# Editing a minibinder against the UPF0235 protein FD136_1592

The target is FD136_1592, a UPF0235 protein from Bacteroidota; the sequence used here may be one domain of it.

Target sequence: MESFYSWDDDVLVLNILGTPGAKLNKIGKVKGNQLKVSVTAQPTDGKATDHMIAFLATQFKVAQKDIELVFGQFSIHKQLRIKNPSKLPAGITRK

Starting design, a helical minibinder of 63 residues: MEEFIELMPELLNAVQRRNFRKADKLFKKLRKLSEEAEKEGGEEGEEIQPMFEEAKRYYEKNQ

Folding the sequences together gives this model.
Amino acid sequence: MESFYSWDDDVLVLNILGTPGAKLNKIGKVKGNQLKVSVTAQPTDGKATDHMIAFLATQFKVAQKDIELVFGQFSIHKQLRIKNPSKLPAGITRK
Amino acid sequence: MEEFIELMPELLNAVQRRNFRKADKLFKKLRKLSEEAEKEGGEEGEEIQPMFEEAKRYYEKNQ
């Protein structure tokens, strides 16, 4: 069983279970090998993924261009790569 | 569904690390799970099919 994150050098690889249409943007609890992340953008909004990336950029203290969507443009199950994050929420530690 | 969701990030990671032997093994397993879910039908089959197609495109693009 893999963790919800791993490191590829200084790139954080993060598995996300997204919850669009929430009351607030939030990094939530771990479920299995996924980190729950809620955003206020509606699920039918074609920009819900962009909204999530912008939110995560603020939480990990990186520019939005430092976050790559590997998988899940239109799925609640996403994988992101975050280049050299300056802040590590959700109990993430460097290795 | 749970097994598919657990294994899909492992395929993506294996491809990114260029571990193509592991990636091939994972891809074949995900394909089998997708085929089984499609055969059973219902909500699970409808959710897994598009995810598998996205994973397949990623796998093929990055070999």
């Amino acid at each position: 069983m893999e963790s919800f994150y791993s490191w590829d050098d200084d790139v954080l690889v993060l598995n996300i279970l997204g919850t669009p249409g929430a009351k607030l943007n939030k990094i939530g609890k771990v479920k299995g090998n996924q980190l729950k992340v809620s955003v206020t953008a509606q699920p039918t909004d074609g920009k819900a993924t962009d909204h999530m990336i912008a939110f995560l950029a603020t939480q990990f203290k990186v520019a939005q261009k430092d976050i790559e969507l590997v998988f899940g443009q239109f799925s609640i199950h996403k994988q992101l790569r975050i280049k050299n994050p300056s802040k590590l929420p959700a109990g993430i530690t460097r290795k | 569904m749970e097994e598919f969701i657990e294994l899909m990030p492992e395929l993506l990671n294996a491809v990114q690390r260029r571990n193509f032997r592991k990636a091939d093994k994972l891809f074949k397993k995900l394909r089998k799970l997708s085929e089984e879910a499609e055969k059973e039908g219902g909500e699970e089959g409808e959710e897994i099919q598009p995810m598998f197609e996205e994973a397949k495109r990623y796998y093929e693009k990055n070999q």

The site spans several strands and loops of the target. It includes the hydrophobic Val70 and Phe71, along with polar residues such as Asn15, Gln34, His77, Gln79 and Arg81. The binder faces it with helices 1 and 3.

Each variant is made from the best design so far, the incumbent, and compared with it. All structures and changes in binding are predictions, not measurements.

## 1. M51H and A55L

With M51H and A55L, the binder is predicted to rank below the incumbent. In helix 3, Met51 rests against the target's Phe71 and His77, while Ala55 just reaches Phe71. The variant cannot be placed reliably on the target. Either a more polar residue at 51 or extra bulk at 55 could be responsible.

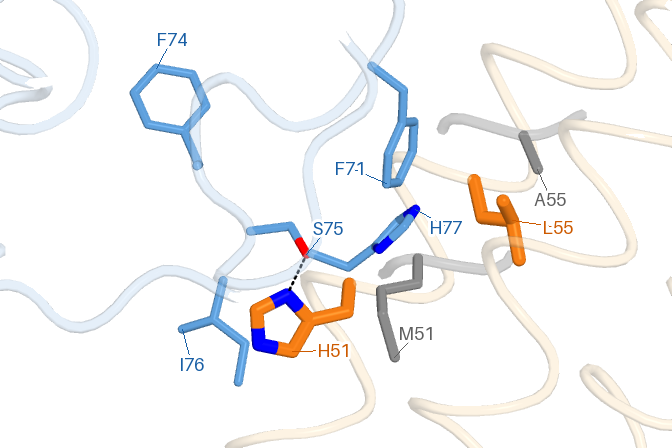
M51H and A55L near the target's Phe71 and His77, with old side chains gray, new ones orange and target residues blue. Only one of the repeated predictions is pictured each time, with dashes for its possible hydrogen bonds; the text counts only contacts that most of the models share.

## 2. Q16S

With Q16S, the binder is expected to bind less tightly. Gln16, in helix 1, lies against the target's Arg81 and hydrogen-bonds to it. Serine is probably too short to do the same, though the variant's position is uncertain.

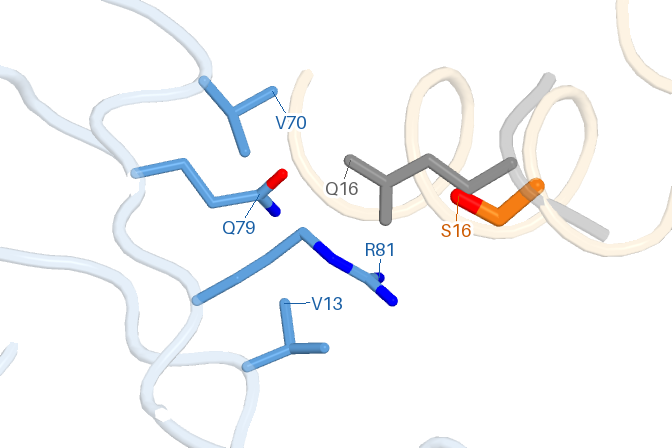
Q16S, overlaid on the incumbent's pose, near the target's Val70, Gln79 and Arg81.

## 3. E6R

The E6R variant shows poorer predicted binding. Glu6, in helix 1, hydrogen-bonds through its backbone to the target's Asn33. Arginine reverses the charge, and no dependable complex emerges. A backbone bond alone does not explain this.

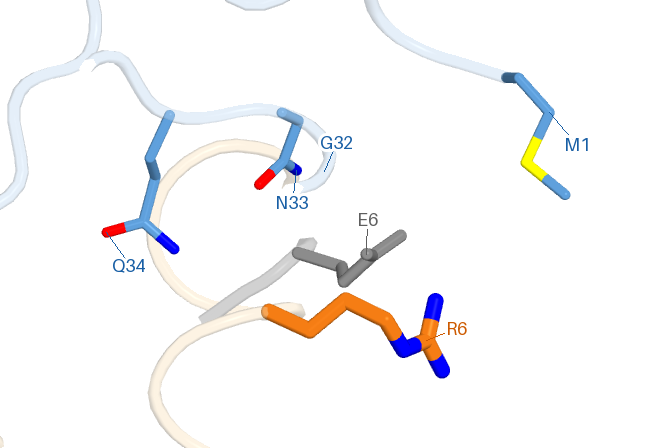
E6R near the target's Met1, Asn33 and Gln34.

## 4. E6D

With E6D, the binder falls below the incumbent in the predicted ranking. Aspartate keeps the negative charge on a shorter side chain, yet the binding geometry is again unclear. Charge alone therefore seems unable to account for both results at this position.

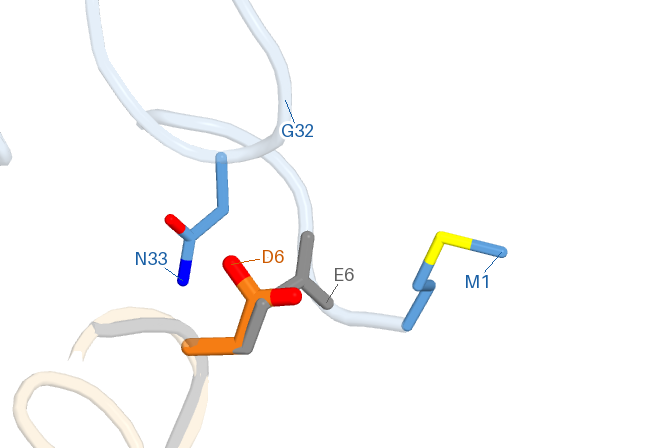
E6D, overlaid on the incumbent's pose, near the target's Met1, Gly32 and Asn33.

## 5. A55D

With A55D, the modelled binder appears to bind far less tightly. Ala55 sits at the edge of the target's Phe71 ring. The variant has no trustworthy placement, but a likely cost is stripping water from a carboxylate beside a nonpolar surface that offers it no partner.

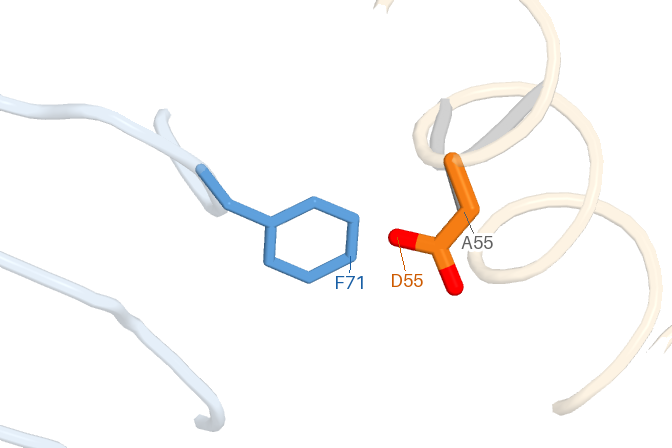
A55D, overlaid on the incumbent's pose, beside the target's Phe71.

## 6. I5T and E54F

The variant with I5T and E54F shows much poorer predicted binding. The binder's Ile5 leans on the target's Gln34 and His77, while its Glu54 lies along Phe71 and hydrogen-bonds to the backbone of Gly72. Threonine offers less nonpolar surface, and a phenylalanine side chain cannot make that bond. The new contacts are uncertain, and either edit could be at fault.

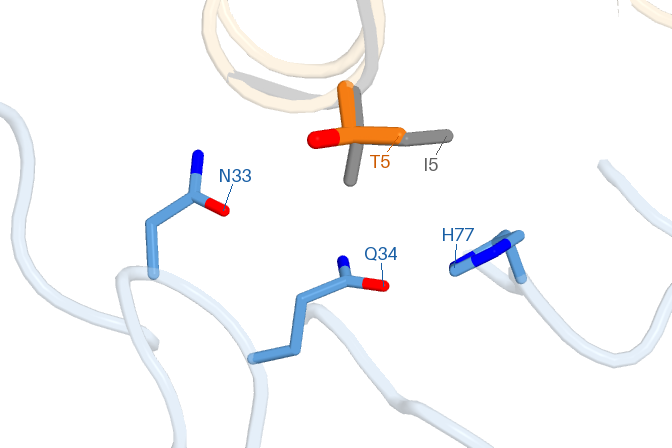
I5T, overlaid on the incumbent's pose, near the target's Asn33, Gln34 and His77.

## 7. M8L

With M8L, the binder is predicted to rank above the incumbent. From helix 1, both methionine and leucine sit against the target's Phe71, so the contacts alone do not explain the gain. Leucine is branched and less flexible, and may give up less freedom when it settles on the ring. M8L is carried forward in the new incumbent.

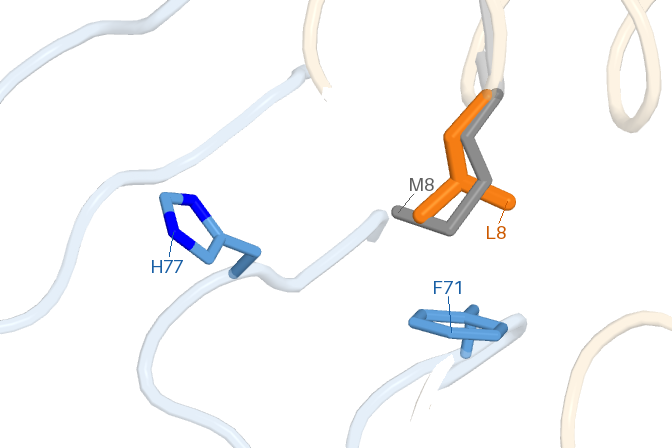
M8L beside the target's Phe71 and His77.

## 8. R17N

With R17N, the binder is expected to hold the target far less tightly. In the incumbent, Arg17 of helix 1 hydrogen-bonds to the target's Ser6. Asparagine is neutral and much shorter, so it may fail to span the gap, although the variant's orientation is unresolved.

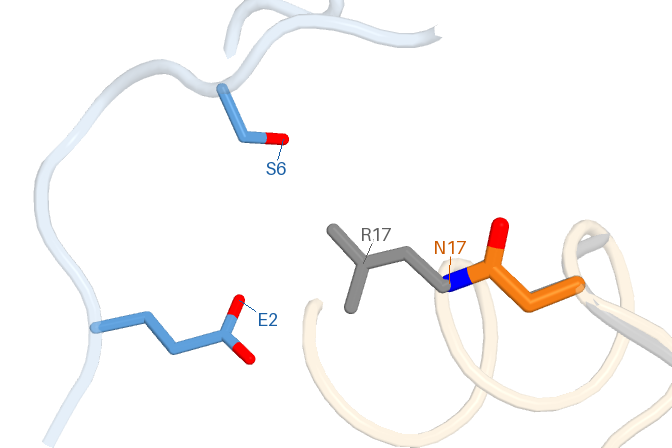
R17N, overlaid on the incumbent's pose, near the target's Glu2 and Ser6.

## 9. I5N and Q16Y

The variant with I5N and Q16Y shows much poorer computed binding. The incumbent's Gln16 meets the target's Val70 and hydrogen-bonds to Gln79 and Arg81, an arrangement that a bulky tyrosine may not reproduce. Asparagine at 5 removes hydrophobic surface facing the target's Gln34 and His77. No reliable complex results, and the two effects cannot be separated.

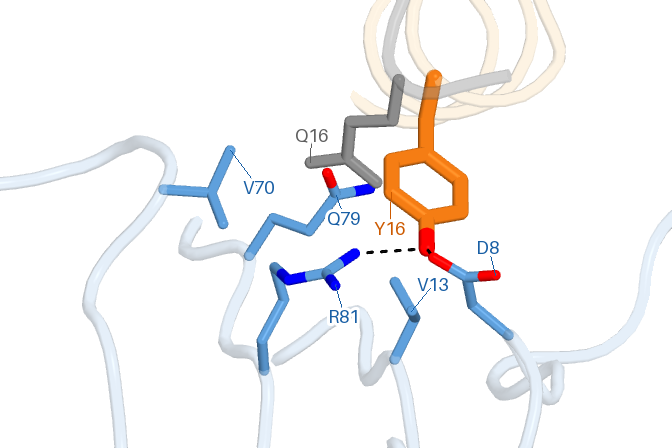
Q16Y near the target's Val13, Val70, Gln79 and Arg81.

## 10. Y58R

With Y58R, the binder is predicted to rank far below the incumbent. Tyr58, in helix 3, covers the target's Val70. A flexible, charged arginine is plausibly a poorer partner for valine than an aromatic ring, though where the variant sits is unclear.

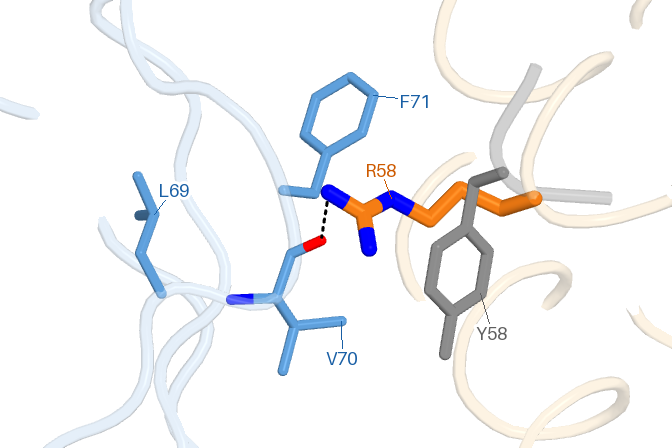
Y58R near the target's Leu69, Val70 and Phe71.

## 11. N13S and A55I

With N13S and A55I, the modelled binder appears to bind less tightly. Asn13, in helix 1, hydrogen-bonds to the target's Gln79, whereas serine makes no lasting contact. On helix 3, Ile55 engages the target's Phe71 more fully than alanine does, and Glu54 gains a hydrogen bond to the target's Gln73 backbone. The lost bond may outweigh these gains: new contacts need not mean a better design.

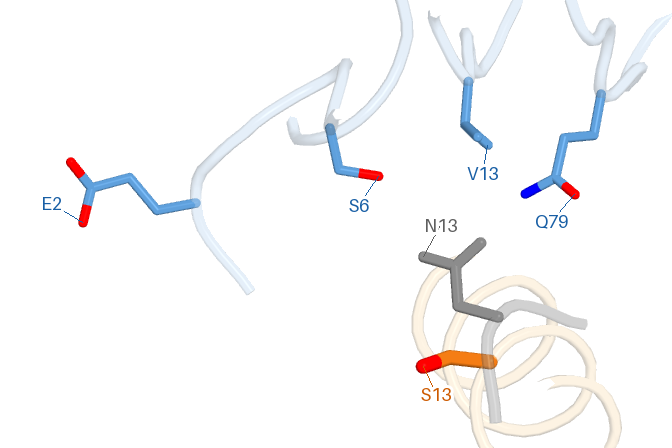
N13S near the target's Ser6, Val13 and Gln79.

## 12. E10P and E54F

The variant with E10P and E54F shows much poorer predicted binding. The binder's Glu10 only grazes the target's Met1 and Glu2, but a proline directly after Pro9 could distort helix 1. E54F again removes a side chain able to bond to the target's Gly72 backbone. The complex is poorly defined, and neither edit is tested alone.

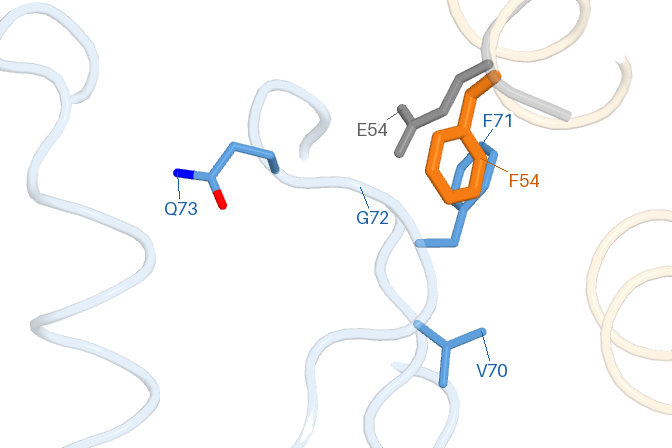
E54F, overlaid on the incumbent's pose, near the target's Phe71, Gly72 and Gln73.

## 13. L12W

With L12W, the binder drops far below the incumbent in the predicted ranking. Leu12, in helix 1, fits against the target's Phe71 and Gln79. The variant finds no convincing fit, perhaps because tryptophan is too large for this space.

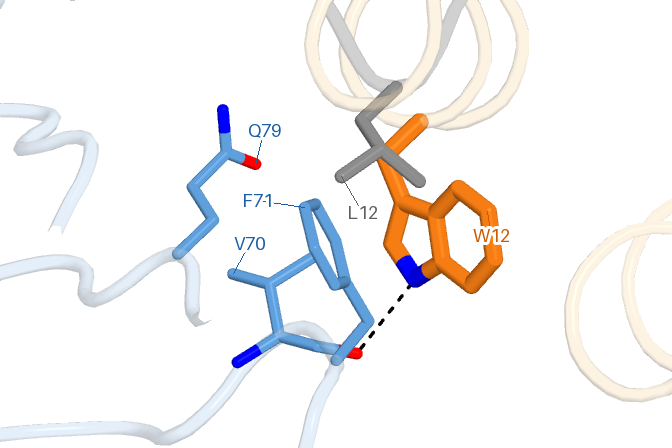
L12W near the target's Val70, Phe71 and Gln79.

## 14. P9Y and K61A

With P9Y and K61A, the binder is expected to bind far more tightly. Pro9, in helix 1, contacts the target's Asn15. Tyrosine keeps that contact and extends to the target's Gln34, Lys78 and Gln79, hydrogen-bonding to Gln34 and to the backbones of Ile16 and Lys78. Meanwhile, the binder's Glu6 loses its backbone bond to the target's Asn33.

Tyrosine combines a broad ring with a hydroxyl that can donate and accept hydrogen bonds, which seems to suit this polar patch. Replacing proline may also steady the helix. Position 61, in helix 3, has no persistent target contact before or after. The contacts thus point toward P9Y, but no variant isolates it. Both edits pass into the new incumbent.

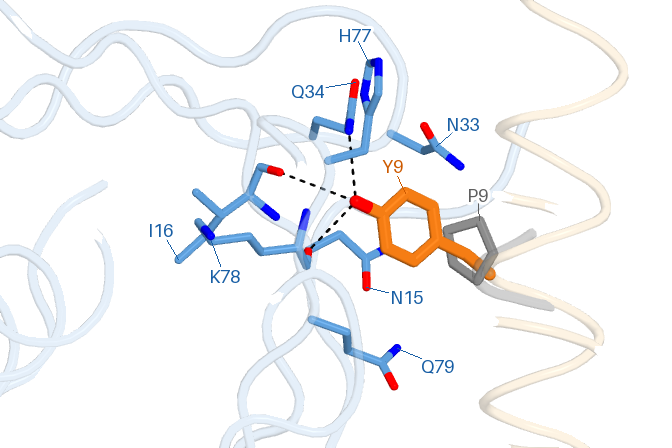
P9Y among the target's Asn15, Ile16, Gln34, Lys78 and Gln79.

## 15. N13S

The N13S variant shows much poorer computed binding. Serine again loses the hydrogen bond to the target's Gln79, this time with no accompanying edit. In addition, the binder's Tyr9 loses its bond to the target's Ile16 backbone, and its Gln16 loses contact with Val70. This suggests that Asn13 helps seat its neighbors along the helix face.

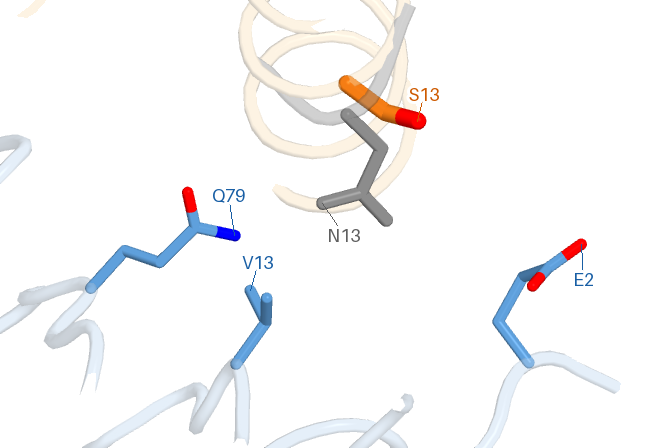
N13S near the target's Glu2, Val13 and Gln79.

## 16. Q16T and F27L

With Q16T and F27L, the binder is predicted to rank below the incumbent. Where the binder's Gln16 reaches the target's Val70 and bonds to Gln79 and Arg81, threonine merely brushes Arg81. Position 27, in helix 2, makes no stable target contact in either form. Insufficient reach at 16 would agree with Q16S, although F27L could affect the binder's fold.

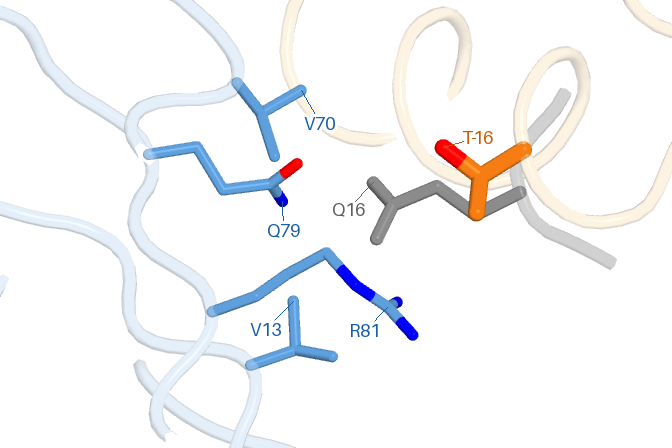
Q16T near the target's Val70, Gln79 and Arg81.

## 17. E10Q

With E10Q, the modelled binder appears to bind about as tightly as before. Glu10, in helix 1, lies close to the target's Glu2, which is also negative, and neutral glutamine rests against that residue. Any repulsion relieved is apparently minor, and the edit is not kept.

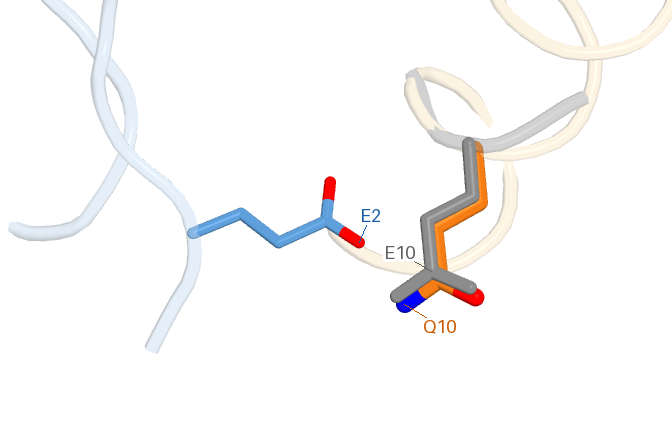
E10Q beside the target's Glu2.

## 18. L8P

The L8P variant shows much poorer predicted binding. The binder's Leu8 presses against the target's Phe71. Proline has less reach and lacks the backbone NH that a helix uses for hydrogen bonding, so it may disrupt both the contact and helix 1. The variant's placement remains in doubt.

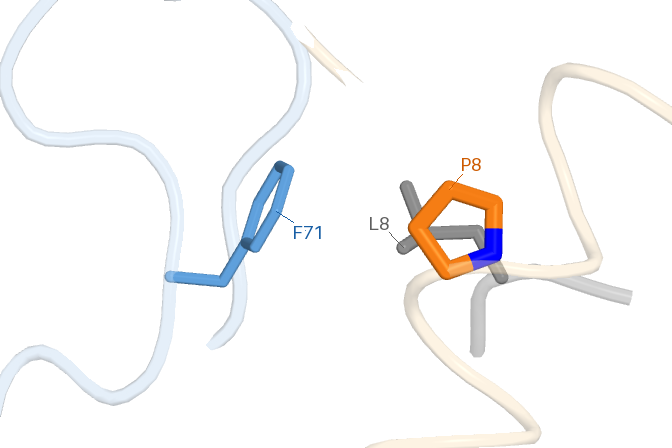
L8P, overlaid on the incumbent's pose, beside the target's Phe71.

## The final design

The best design is variant 14, carrying M8L, P9Y and K61A. It is predicted to bind far better than the starting design, and its interface is modelled with confidence.

Final sequence: MEEFIELLYELLNAVQRRNFRKADKLFKKLRKLSEEAEKEGGEEGEEIQPMFEEAKRYYEANQ

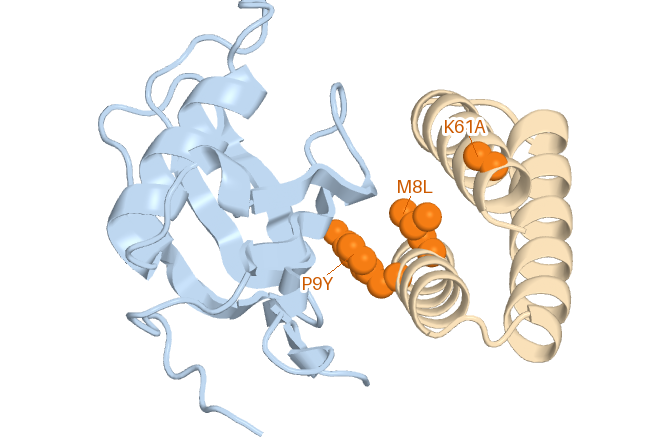
The final complex, with the target pale blue, the binder pale orange and the side chains from M8L, P9Y and K61A as orange spheres.

## What this target wants from a binder

The predictions favor close, largely nonpolar cover for the target's Phe71, supplied by the binder's Leu8, Leu12 and Met51. Around these, Ile5 meets the target's His77, Tyr58 meets its Val70, and Glu54 both flanks Phe71 and bonds to the Gly72 backbone. The evidence for binder positions 5, 51 and 54 comes only from paired edits.

On the polar part of the site, they favor helix 1 side chains with the reach to form hydrogen bonds: Tyr9 to the target's Gln34 and strand backbone, Asn13 to its Gln79, and Gln16 to its Gln79 and Arg81. They also favor keeping the binder's Glu6 and Arg17, while position 10 accepts glutamate or glutamine.

The predictions argue against shorter side chains at binder positions 13, 16 and 17, tryptophan at 12, aspartate at 55, arginine at 58, and proline along the binding stretch of helix 1.